Antibody Fv variants against plant cytochrome b-c1 complex subunit 7

Target, cytochrome b-c1 complex subunit 7 from Viridiplantae: MTSLLKQVALPVFNSLATTYRSVVGAKLAKYGLRFDDLQDPLKDEDVAEALRRLPPDVVVARNCRLRRALDLSCKHEALPKDLLEKQTPELSYLQDVLNEVRAERRERAQLGAPAPYTRIYYD

Starting Fv: VH: QVQLVQSGAEVKKPGASVKVSCKGSGYIFTVNDIHWVRQAPGQRLEWIGEILLLFNYAKYNQKFKGRVTLTVDISASTAYMELSSLRSEDTAVYYCARDAFSPYHYDPVDIWGQGTLVTVSS VL: DVVMTQSPLSLPVTPGEPASISCRSSQSVVDTRGDNRLNWYLQKPGQSPQLLIYGASNRASGVPDRFSGSGSGTDFTLKISRVEAEDVGVYYCMQDRHSPFTFGQGTKVEIK

Predicted starting complex, target first:
């Protein structure tokens, strides 16, 4: 592929990825969700640990957003326009803590220790 | 491309159960809800229910209450419809379909699977 | 349940001529945002349904501009400005305002 083709093709691929994230973000905003709300603590032990480290009021707010989103989705409705305009689906509250949890797990694995968040360590 | 591929035709006896699969590809499976619709020979389309994939939550047409179960396997990008206590009048083509992904409108059903013929012989 | 009534149920047409199909709902299908939750589908012979029109008047992606929808509340119309051979099949209206979602009886469009 020539240099000219790379220059044209690369912006198109980046635009498609940005467009995709923008459209998914708009869908989440429609129901008052954030991208971080989609992280499932039942399927990912690191997410479960990260949520345990967050301030309780942040976790309560997350749960309220999820409950409201289910209700709206069941009714095939969206947030009222005034609330919809205030939504910040890309605002992260979980990623820094989650990265920290995952770094700690990697460090323990390099040193041969059991994972810190297994049943052995939680119970 | 966005597509929904369903499992093959089935022949069942009255009183049995059938489970139809619907595999989605070409899109983020969990963002769009899955609907199930059937069409008996020469009859109009009939909505069975929907499953809200983001929440793994099913809603049913009351006509089928107690006989239909909608489930999903997110890791396999596959939705399932199970219909129990089959009767001869359940003979139909069963379709899965997804709603559109629209940030600004309600989400009409836009993409349909190829259909699965279920025959219930009495 | 909302009853959807289509007219006519059979519509033989000559290629190149216009066609018009009406759909009436037993209840208003307008939602709380003011949208008419009325959709039109075409089921070609041996195929699954395909979306033509959503929200009464919005053409779905890839649908030719000879298809148009109009109406509000309980009365809706699908028009085909010039019928082509590939337009044969059964046309259904469908409401998704009230649970359960319901379809019309269908209008079979065929070439004379």
């Amino acid at each position: 592929m020539t240099s000219l083709l790379k220059q044209v093709a690369l912006p198109v691929f980046n635009s498609l990825a940005t467009t995709y994230r923008s459209v998914v973000g708009a869908k989440l905003a429609k129901y008052g969700l954030r991208f971080d709300d989609l992280q499932d603590p039942l399927k990912d032990e690191d997410v479960a640990e990260a949520l345990r480290r967050l301030p309780p009021d942040v976790v309560v707010a997350r749960n309220c957003r999820l409950r409201r989103a289910l209700d709206l989705s069941c009714k095939h409705e969206a947030l009222p326009k005034d609330l919809l305009e205030k939504q910040t689906p890309e605002l992260s509250y979980l990623q820094d803590v989650l990265n920290e949890v995952r770094a700690e797990r990697r460090e323990r694995a390099q040193l041969g220790a059991p994972a810190p968040y297994t049943r052995i360590y939680y119970d | 491309q966005v597509q929904l591929v369903q499992s093959g035709a089935e022949v069942k006896k009255p009183g049995a159960s059938v489970k139809v699969s619907c595999k989605g590809s070409g899109y983020i499976f969990t963002v769009n809800d899955i609907h199930w619709v059937r069409q008996a020979p020469g009859q109009r389309l009939e909505w069975i229910g929907e499953i809200l994939l983001l929440f793994n939550y099913a809603k049913y047409n009351q006509k089928f209450k107690g006989r239909v179960t909608l489930t999903v396997d997110i890791s396999a990008s596959t939705a399932y419809m199970e219909l129990s206590s089959l009767r001869s009048e359940d003979t139909a083509v069963y379709y899965c379909a997804r709603d559109a992904f629209s940030p600004y409108h309600y989400d009409p059903v836009d993409i349909w699977g190829q259909g699965t013929l279920v025959t219930v012989s009495s | 349940d909302v009853v959807m009534t289509q007219s006519p149920l059979s519509l033989p047409v000559t290629p190149g001529e216009p066609a018009s199909i009406s759909c009436r709902s037993s209840q208003s299908v307008v939602d709380t945002r003011g949208d008419n939750r009325l959709n039109w589908y075409l089921q070609k012979p041996g195929q699954s349904p395909q979306l033509l029109i959503y929200g009464a008047s919005n053409r779905a992606s890839g649908v030719p501009d000879r298809f148009s929808g109009s109406g509000s509340g309980t009365d809706f119309t699908l028009k085909i400005s010039r019928v082509e051979a590939e337009d044969v099949g059964v046309y259904y209206c469908m409401q998704d305002r009230h649970s359960p979602f319901t379809f019309g009886q269908g209008t079979k469009v065929e070439i004379k």

The site was largely helical, running from target Thr19 to Leu38 and from Leu66 to Leu84, with His76 in a loop. Binder residues are marked HC (heavy chain) or LC (light chain) and numbered sequentially along each chain; unmarked residues are the target's. All structures and binding effects were computed, not measured, and may be mistaken. Each round was compared with the template, the best design so far, and edits were carried forward only where stated.

Round 1 changed HC Asp107, which formed salt bridges with Lys27 and Lys30, to Trp. In our computational screen, the edit was predicted to weaken binding greatly. No reliable pose emerged, but removing the negative charge beside two lysines was a likely cause.

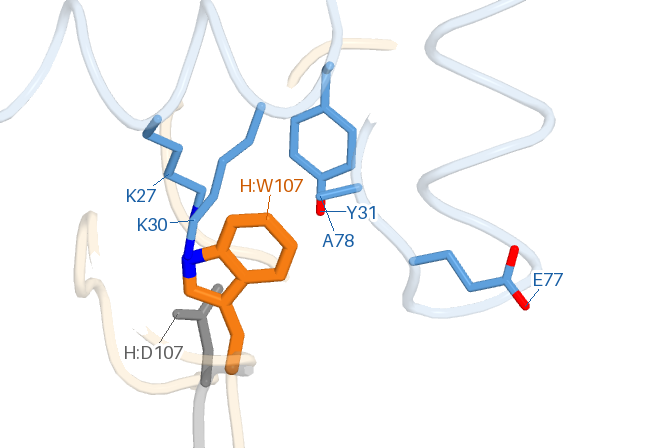
HC Asp107 (gray) to Trp (orange), with target Lys27, Lys30, Tyr31 and Glu77 in blue. Dashes in these pictures mark polar contacts in a single prediction; the description keeps to bonds found in a majority of the models.

Round 2 changed HC Tyr57, which lay against Leu70 and Cys74, to Asn. In this variant, predicted recognition of the target was poorer than in the template. The binder could not be placed with confidence; Asn may have been too short and polar to cover that hydrophobic patch.

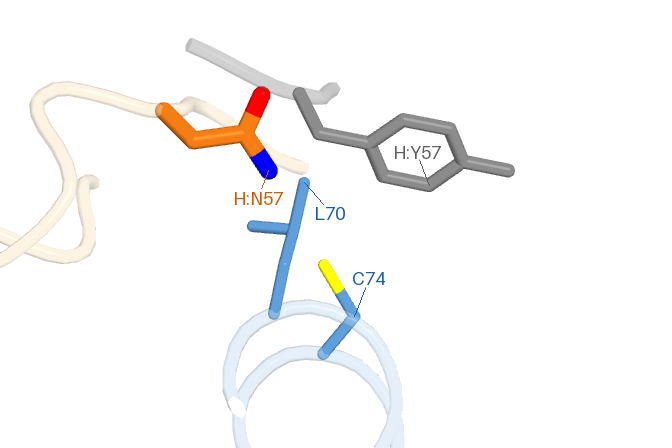
HC Tyr57 to Asn, with target Leu70 and Cys74.

Round 3 combined HC Tyr57 to Glu, at the same patch, with HC Asp107 to Leu, at the two lysines. The pair probably impaired binding severely, according to the prediction. The geometry was uncertain, and lost packing, lost salt bridges or both could have been responsible.

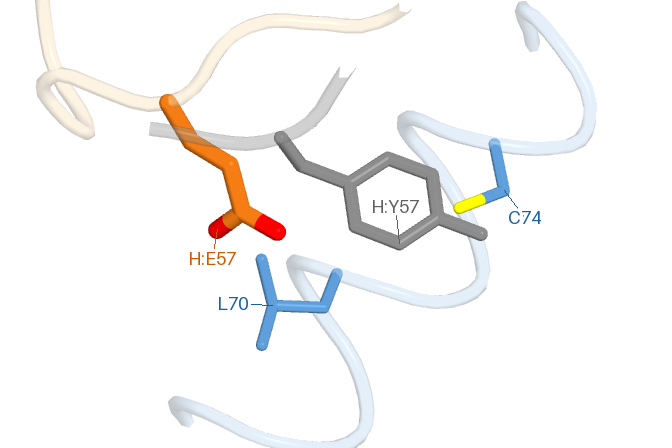
HC Tyr57 to Glu, with target Leu70 and Cys74.

Round 4 changed HC Val31, which touched Lys27, to Glu, and HC Pro103, which had no consistent target contact, to Tyr. When these edits were introduced into the template, computed binding declined sharply. Without a dependable structure, neither edit could be singled out.

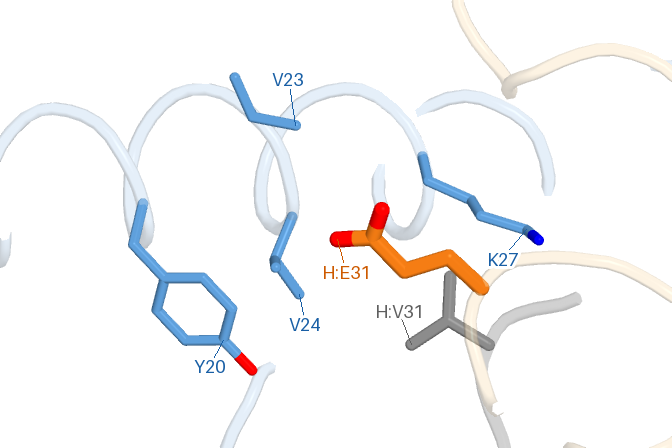
HC Val31 to Glu, with target Tyr20, Val23, Val24 and Lys27.

Round 5 changed HC Phe55, whose ring rested on Ala69, Leu70 and Ser73, to Thr. With this edit, the modelled Fv appeared to bind less tightly. Its placement was unresolved, but a small polar side chain presumably covered less of the helix.

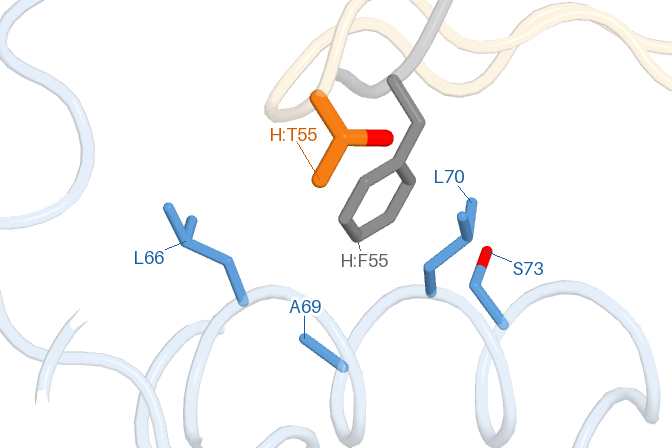
HC Phe55 to Thr, with target Leu66, Ala69, Leu70 and Ser73.

Round 6 changed the same HC Phe55 to Ile, and HC His105, whose backbone hydrogen-bonded to Lys30, to Phe. The pair was predicted to weaken binding. No trustworthy pose was obtained. Beta-branched Ile may have fitted the helix poorly, although the second edit could equally have mattered.

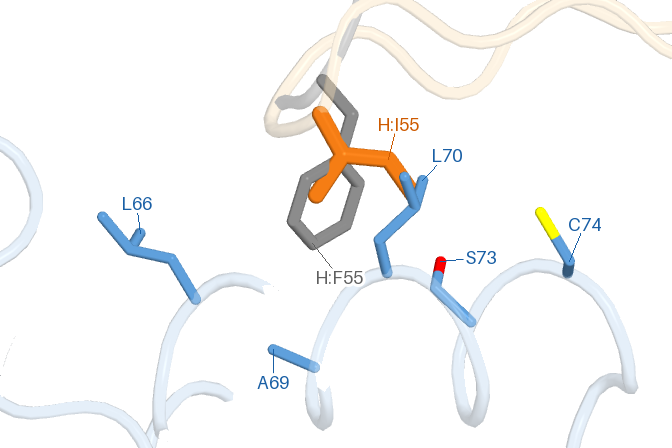
HC Phe55 to Ile, overlaid on the template's pose, with target Ala69, Leu70 and Ser73.

Round 7 changed HC Tyr57, on Leu70 and Cys74, to Arg. In this variant, predicted recognition was about equal to the template's. Arg kept the Leu70 contact but not Cys74, and HC Val31 reached Val24. The long aliphatic stem of Arg plausibly stood in for the ring as Asn could not.

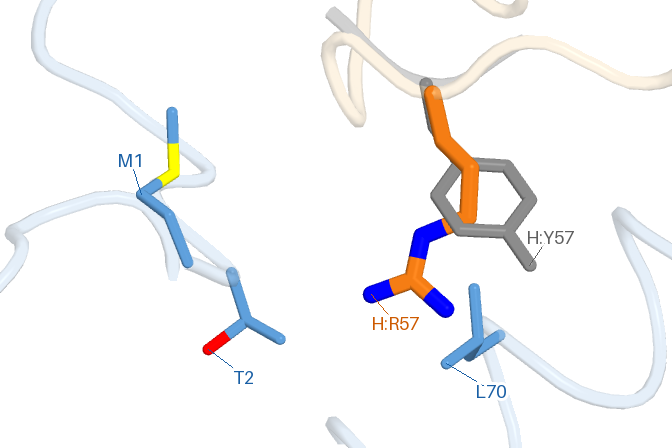
HC Tyr57 to Arg, with the template overlaid on the variant's pose and target Met1, Thr2 and Leu70 drawn.

Round 8 changed HC Thr30, a CDR-H1 residue without stable target contacts, to Leu. By prediction, the edit probably improved binding greatly, and the variant became the template. Leu only grazed Tyr20 and Val24, but HC Val31 gained contact with Val24, and HC Leu54 with Lys27 and Tyr31. So light a touch hardly explained the gain alone; the added hydrophobic bulk may have helped its neighbours settle against the helix.

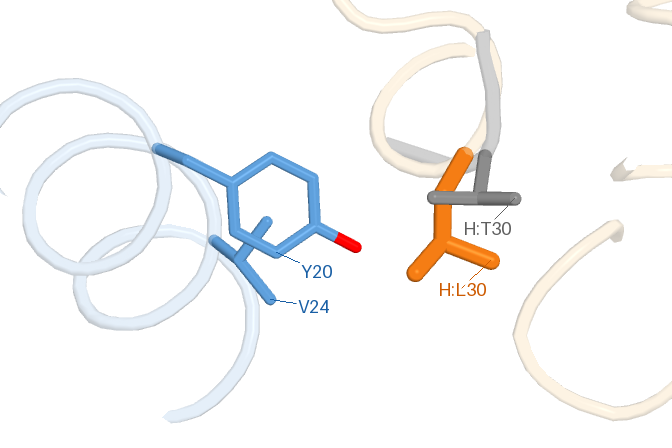
HC Thr30 to Leu, with the earlier binder overlaid on the variant's pose and target Tyr20 and Val24 drawn.

Round 9 changed HC Leu52, which sat against Ser73 and Cys74, to Ser. When this edit entered the template, computed binding declined. Ser merely brushed Ser73, HC Lys59 stopped packing against Cys74, and LC Arg37 lost its packing against His76 and a hydrogen bond to the Lys75 backbone. The smaller residue likely left a gap that loosened nearby contacts.

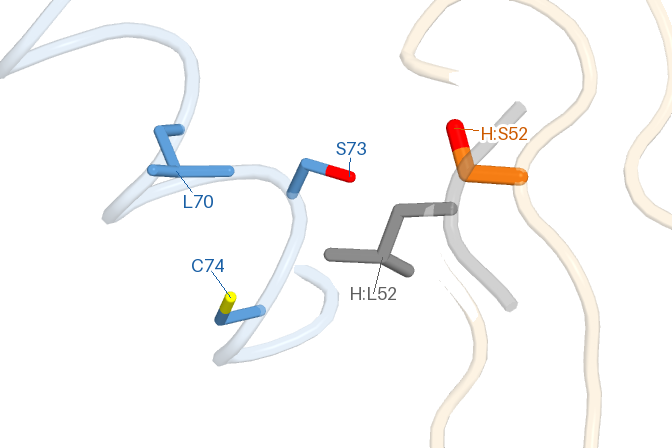
HC Leu52 to Ser, with target Leu70, Ser73 and Cys74.

Round 10 changed the same HC Leu52 to Asn, and HC Ser102, whose backbone hydrogen-bonded to Lys30, to Thr. With both edits, the modelled Fv appeared to bind less tightly. Asn hydrogen-bonded to Ser73 and Thr added a bond to Lys30, but HC Val31, HC Leu54 and HC Phe55 each lost some packing. The polar gains seemingly did not repay those losses.

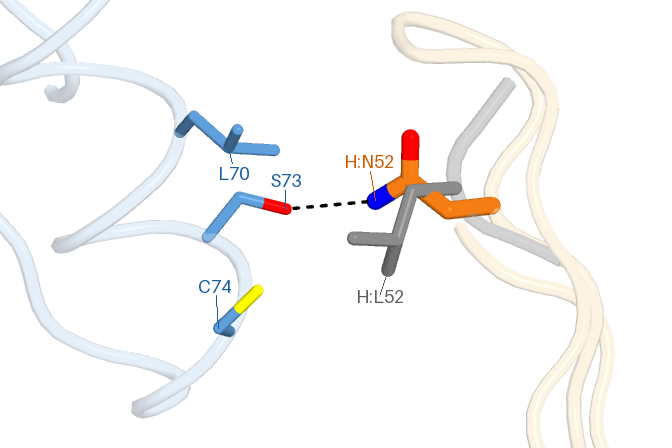
HC Leu52 to Asn, with target Leu70, Ser73 and Cys74.

Round 11 changed HC Leu52, on Ser73 and Cys74, to Trp. In our screen, this was predicted to weaken binding. Trp reached Tyr31, Ala69, Leu70 and Ser73, while HC Leu54 lost Tyr31 and HC Phe55 lost Leu70 and Ser73. The large ring apparently displaced its own neighbours.

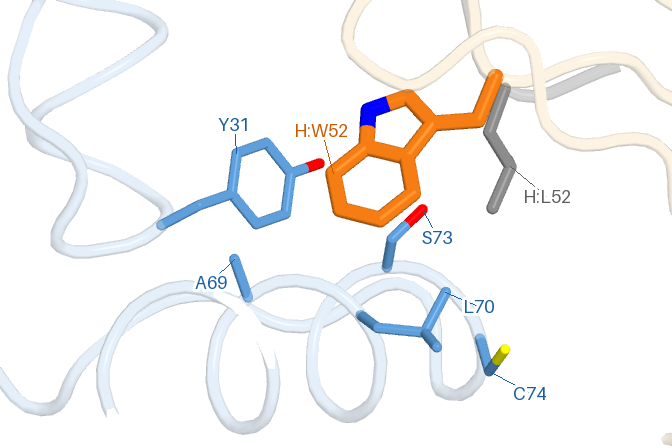
HC Leu52 to Trp, with target Tyr31, Ala69, Leu70, Ser73 and Cys74.

Round 12 changed HC Asp99 to Glu and HC Tyr106 to Leu; both original CDR-H3 residues lightly touched His76. In this variant, predicted recognition improved, and both edits joined the template. Glu still only skimmed His76, and Leu made no lasting contact. HC Asp33 gained a salt bridge to Lys27, which may have outweighed contacts lost by HC Leu54, HC His105 and LC Arg37. Neither edit could be credited alone.

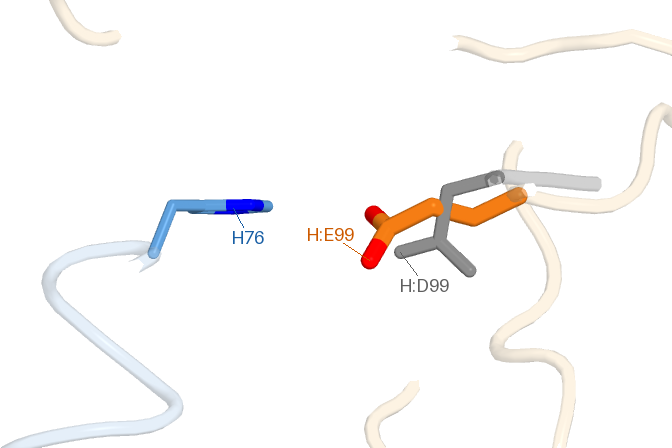
HC Asp99 to Glu, with target His76.

Round 13 changed HC Glu50, hydrogen-bonded to His76, to Arg, and HC Phe55, on Leu33, Ala69, Leu70 and Ser73, to Leu. The pair probably made little difference to binding, as modelled. Arg bonded to the Ser73 backbone and lay against His76, and Leu touched Leu33, Leu66 and Leu70. HC Leu52 shifted from Ser73 and Cys74 to Tyr31, and gains and losses presumably balanced.

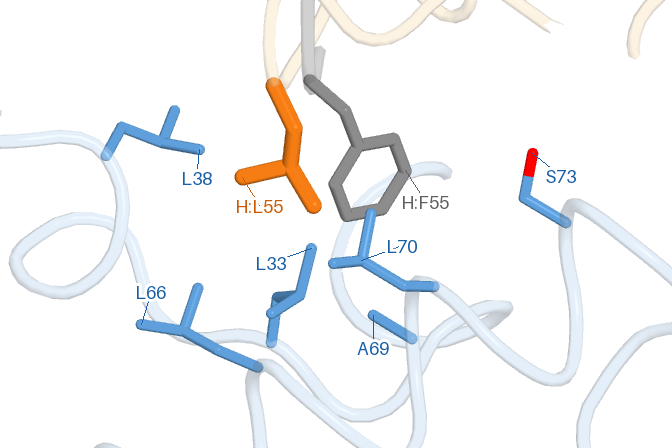
HC Phe55 to Leu, with target Leu33, Leu66, Ala69, Leu70 and Ser73.

Round 14 changed HC Asn32, which lacked a regular target contact, to His, and HC Leu52, on Ser73 and Cys74, to Ile. When both were introduced, computed binding held roughly steady. His remained unengaged and Ile kept both contacts, although the HC Asp33 salt bridge and the HC Phe55 contact with Ser73 lapsed. Ile likely served because it resembled Leu in size and hydrophobicity.

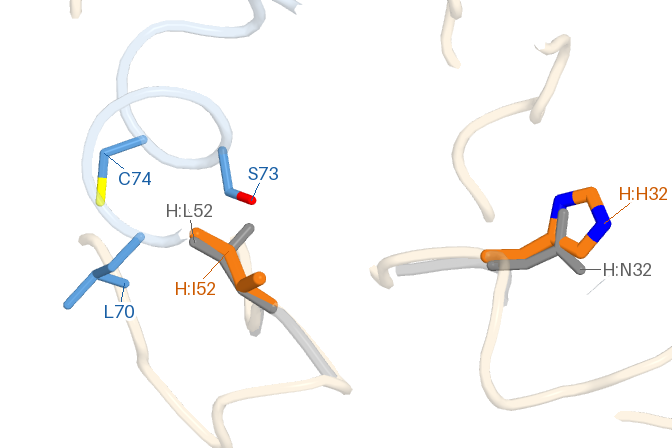
HC Leu52 to Ile and HC Asn32 to His, with target Leu70, Ser73 and Cys74.

The best design came from round 12 and carried HC Thr30 to Leu, HC Asp99 to Glu and HC Tyr106 to Leu. It ranked far above the start in predicted binding, with moderate confidence in its interface.

Final Fv: VH: QVQLVQSGAEVKKPGASVKVSCKGSGYIFLVNDIHWVRQAPGQRLEWIGEILLLFNYAKYNQKFKGRVTLTVDISASTAYMELSSLRSEDTAVYYCAREAFSPYHLDPVDIWGQGTLVTVSS VL: DVVMTQSPLSLPVTPGEPASISCRSSQSVVDTRGDNRLNWYLQKPGQSPQLLIYGASNRASGVPDRFSGSGSGTDFTLKISRVEAEDVGVYYCMQDRHSPFTFGQGTKVEIK

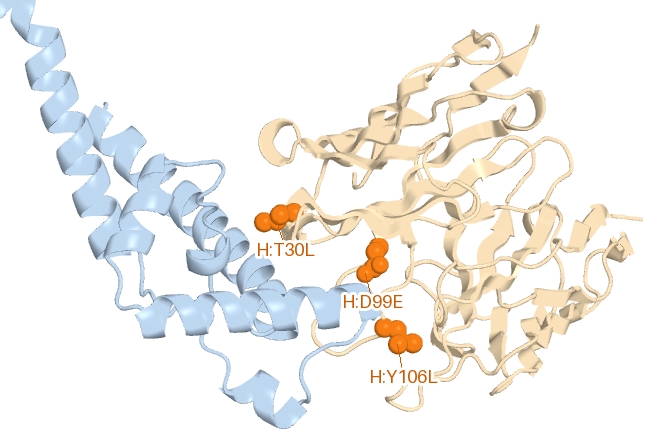
The final complex, with the target pale blue, the binder pale orange and side chains that differ from the start as orange spheres.

Overall, the predictions favored hydrophobic CDR-H2 packing along target Ala69 to Cys74. This meant a medium aliphatic residue at HC 52, Phe at HC 55 (or Leu alongside HC Arg50), and a side chain able to reach Leu70, such as Tyr or Arg, at HC 57. Along Tyr20 to Lys30, they favored Leu at HC 30 beside HC Val31, with HC Asp33 and HC Asp107 pairing with the lysines. HC Glu99 and HC Leu106 were favored as a pair, while HC Glu50, LC Arg37 and LC Phe101 held His76. The predictions argued against short polar residues at HC 52, 55 and 57, Trp at HC 52, and trading the HC 107 carboxylate for hydrophobic bulk.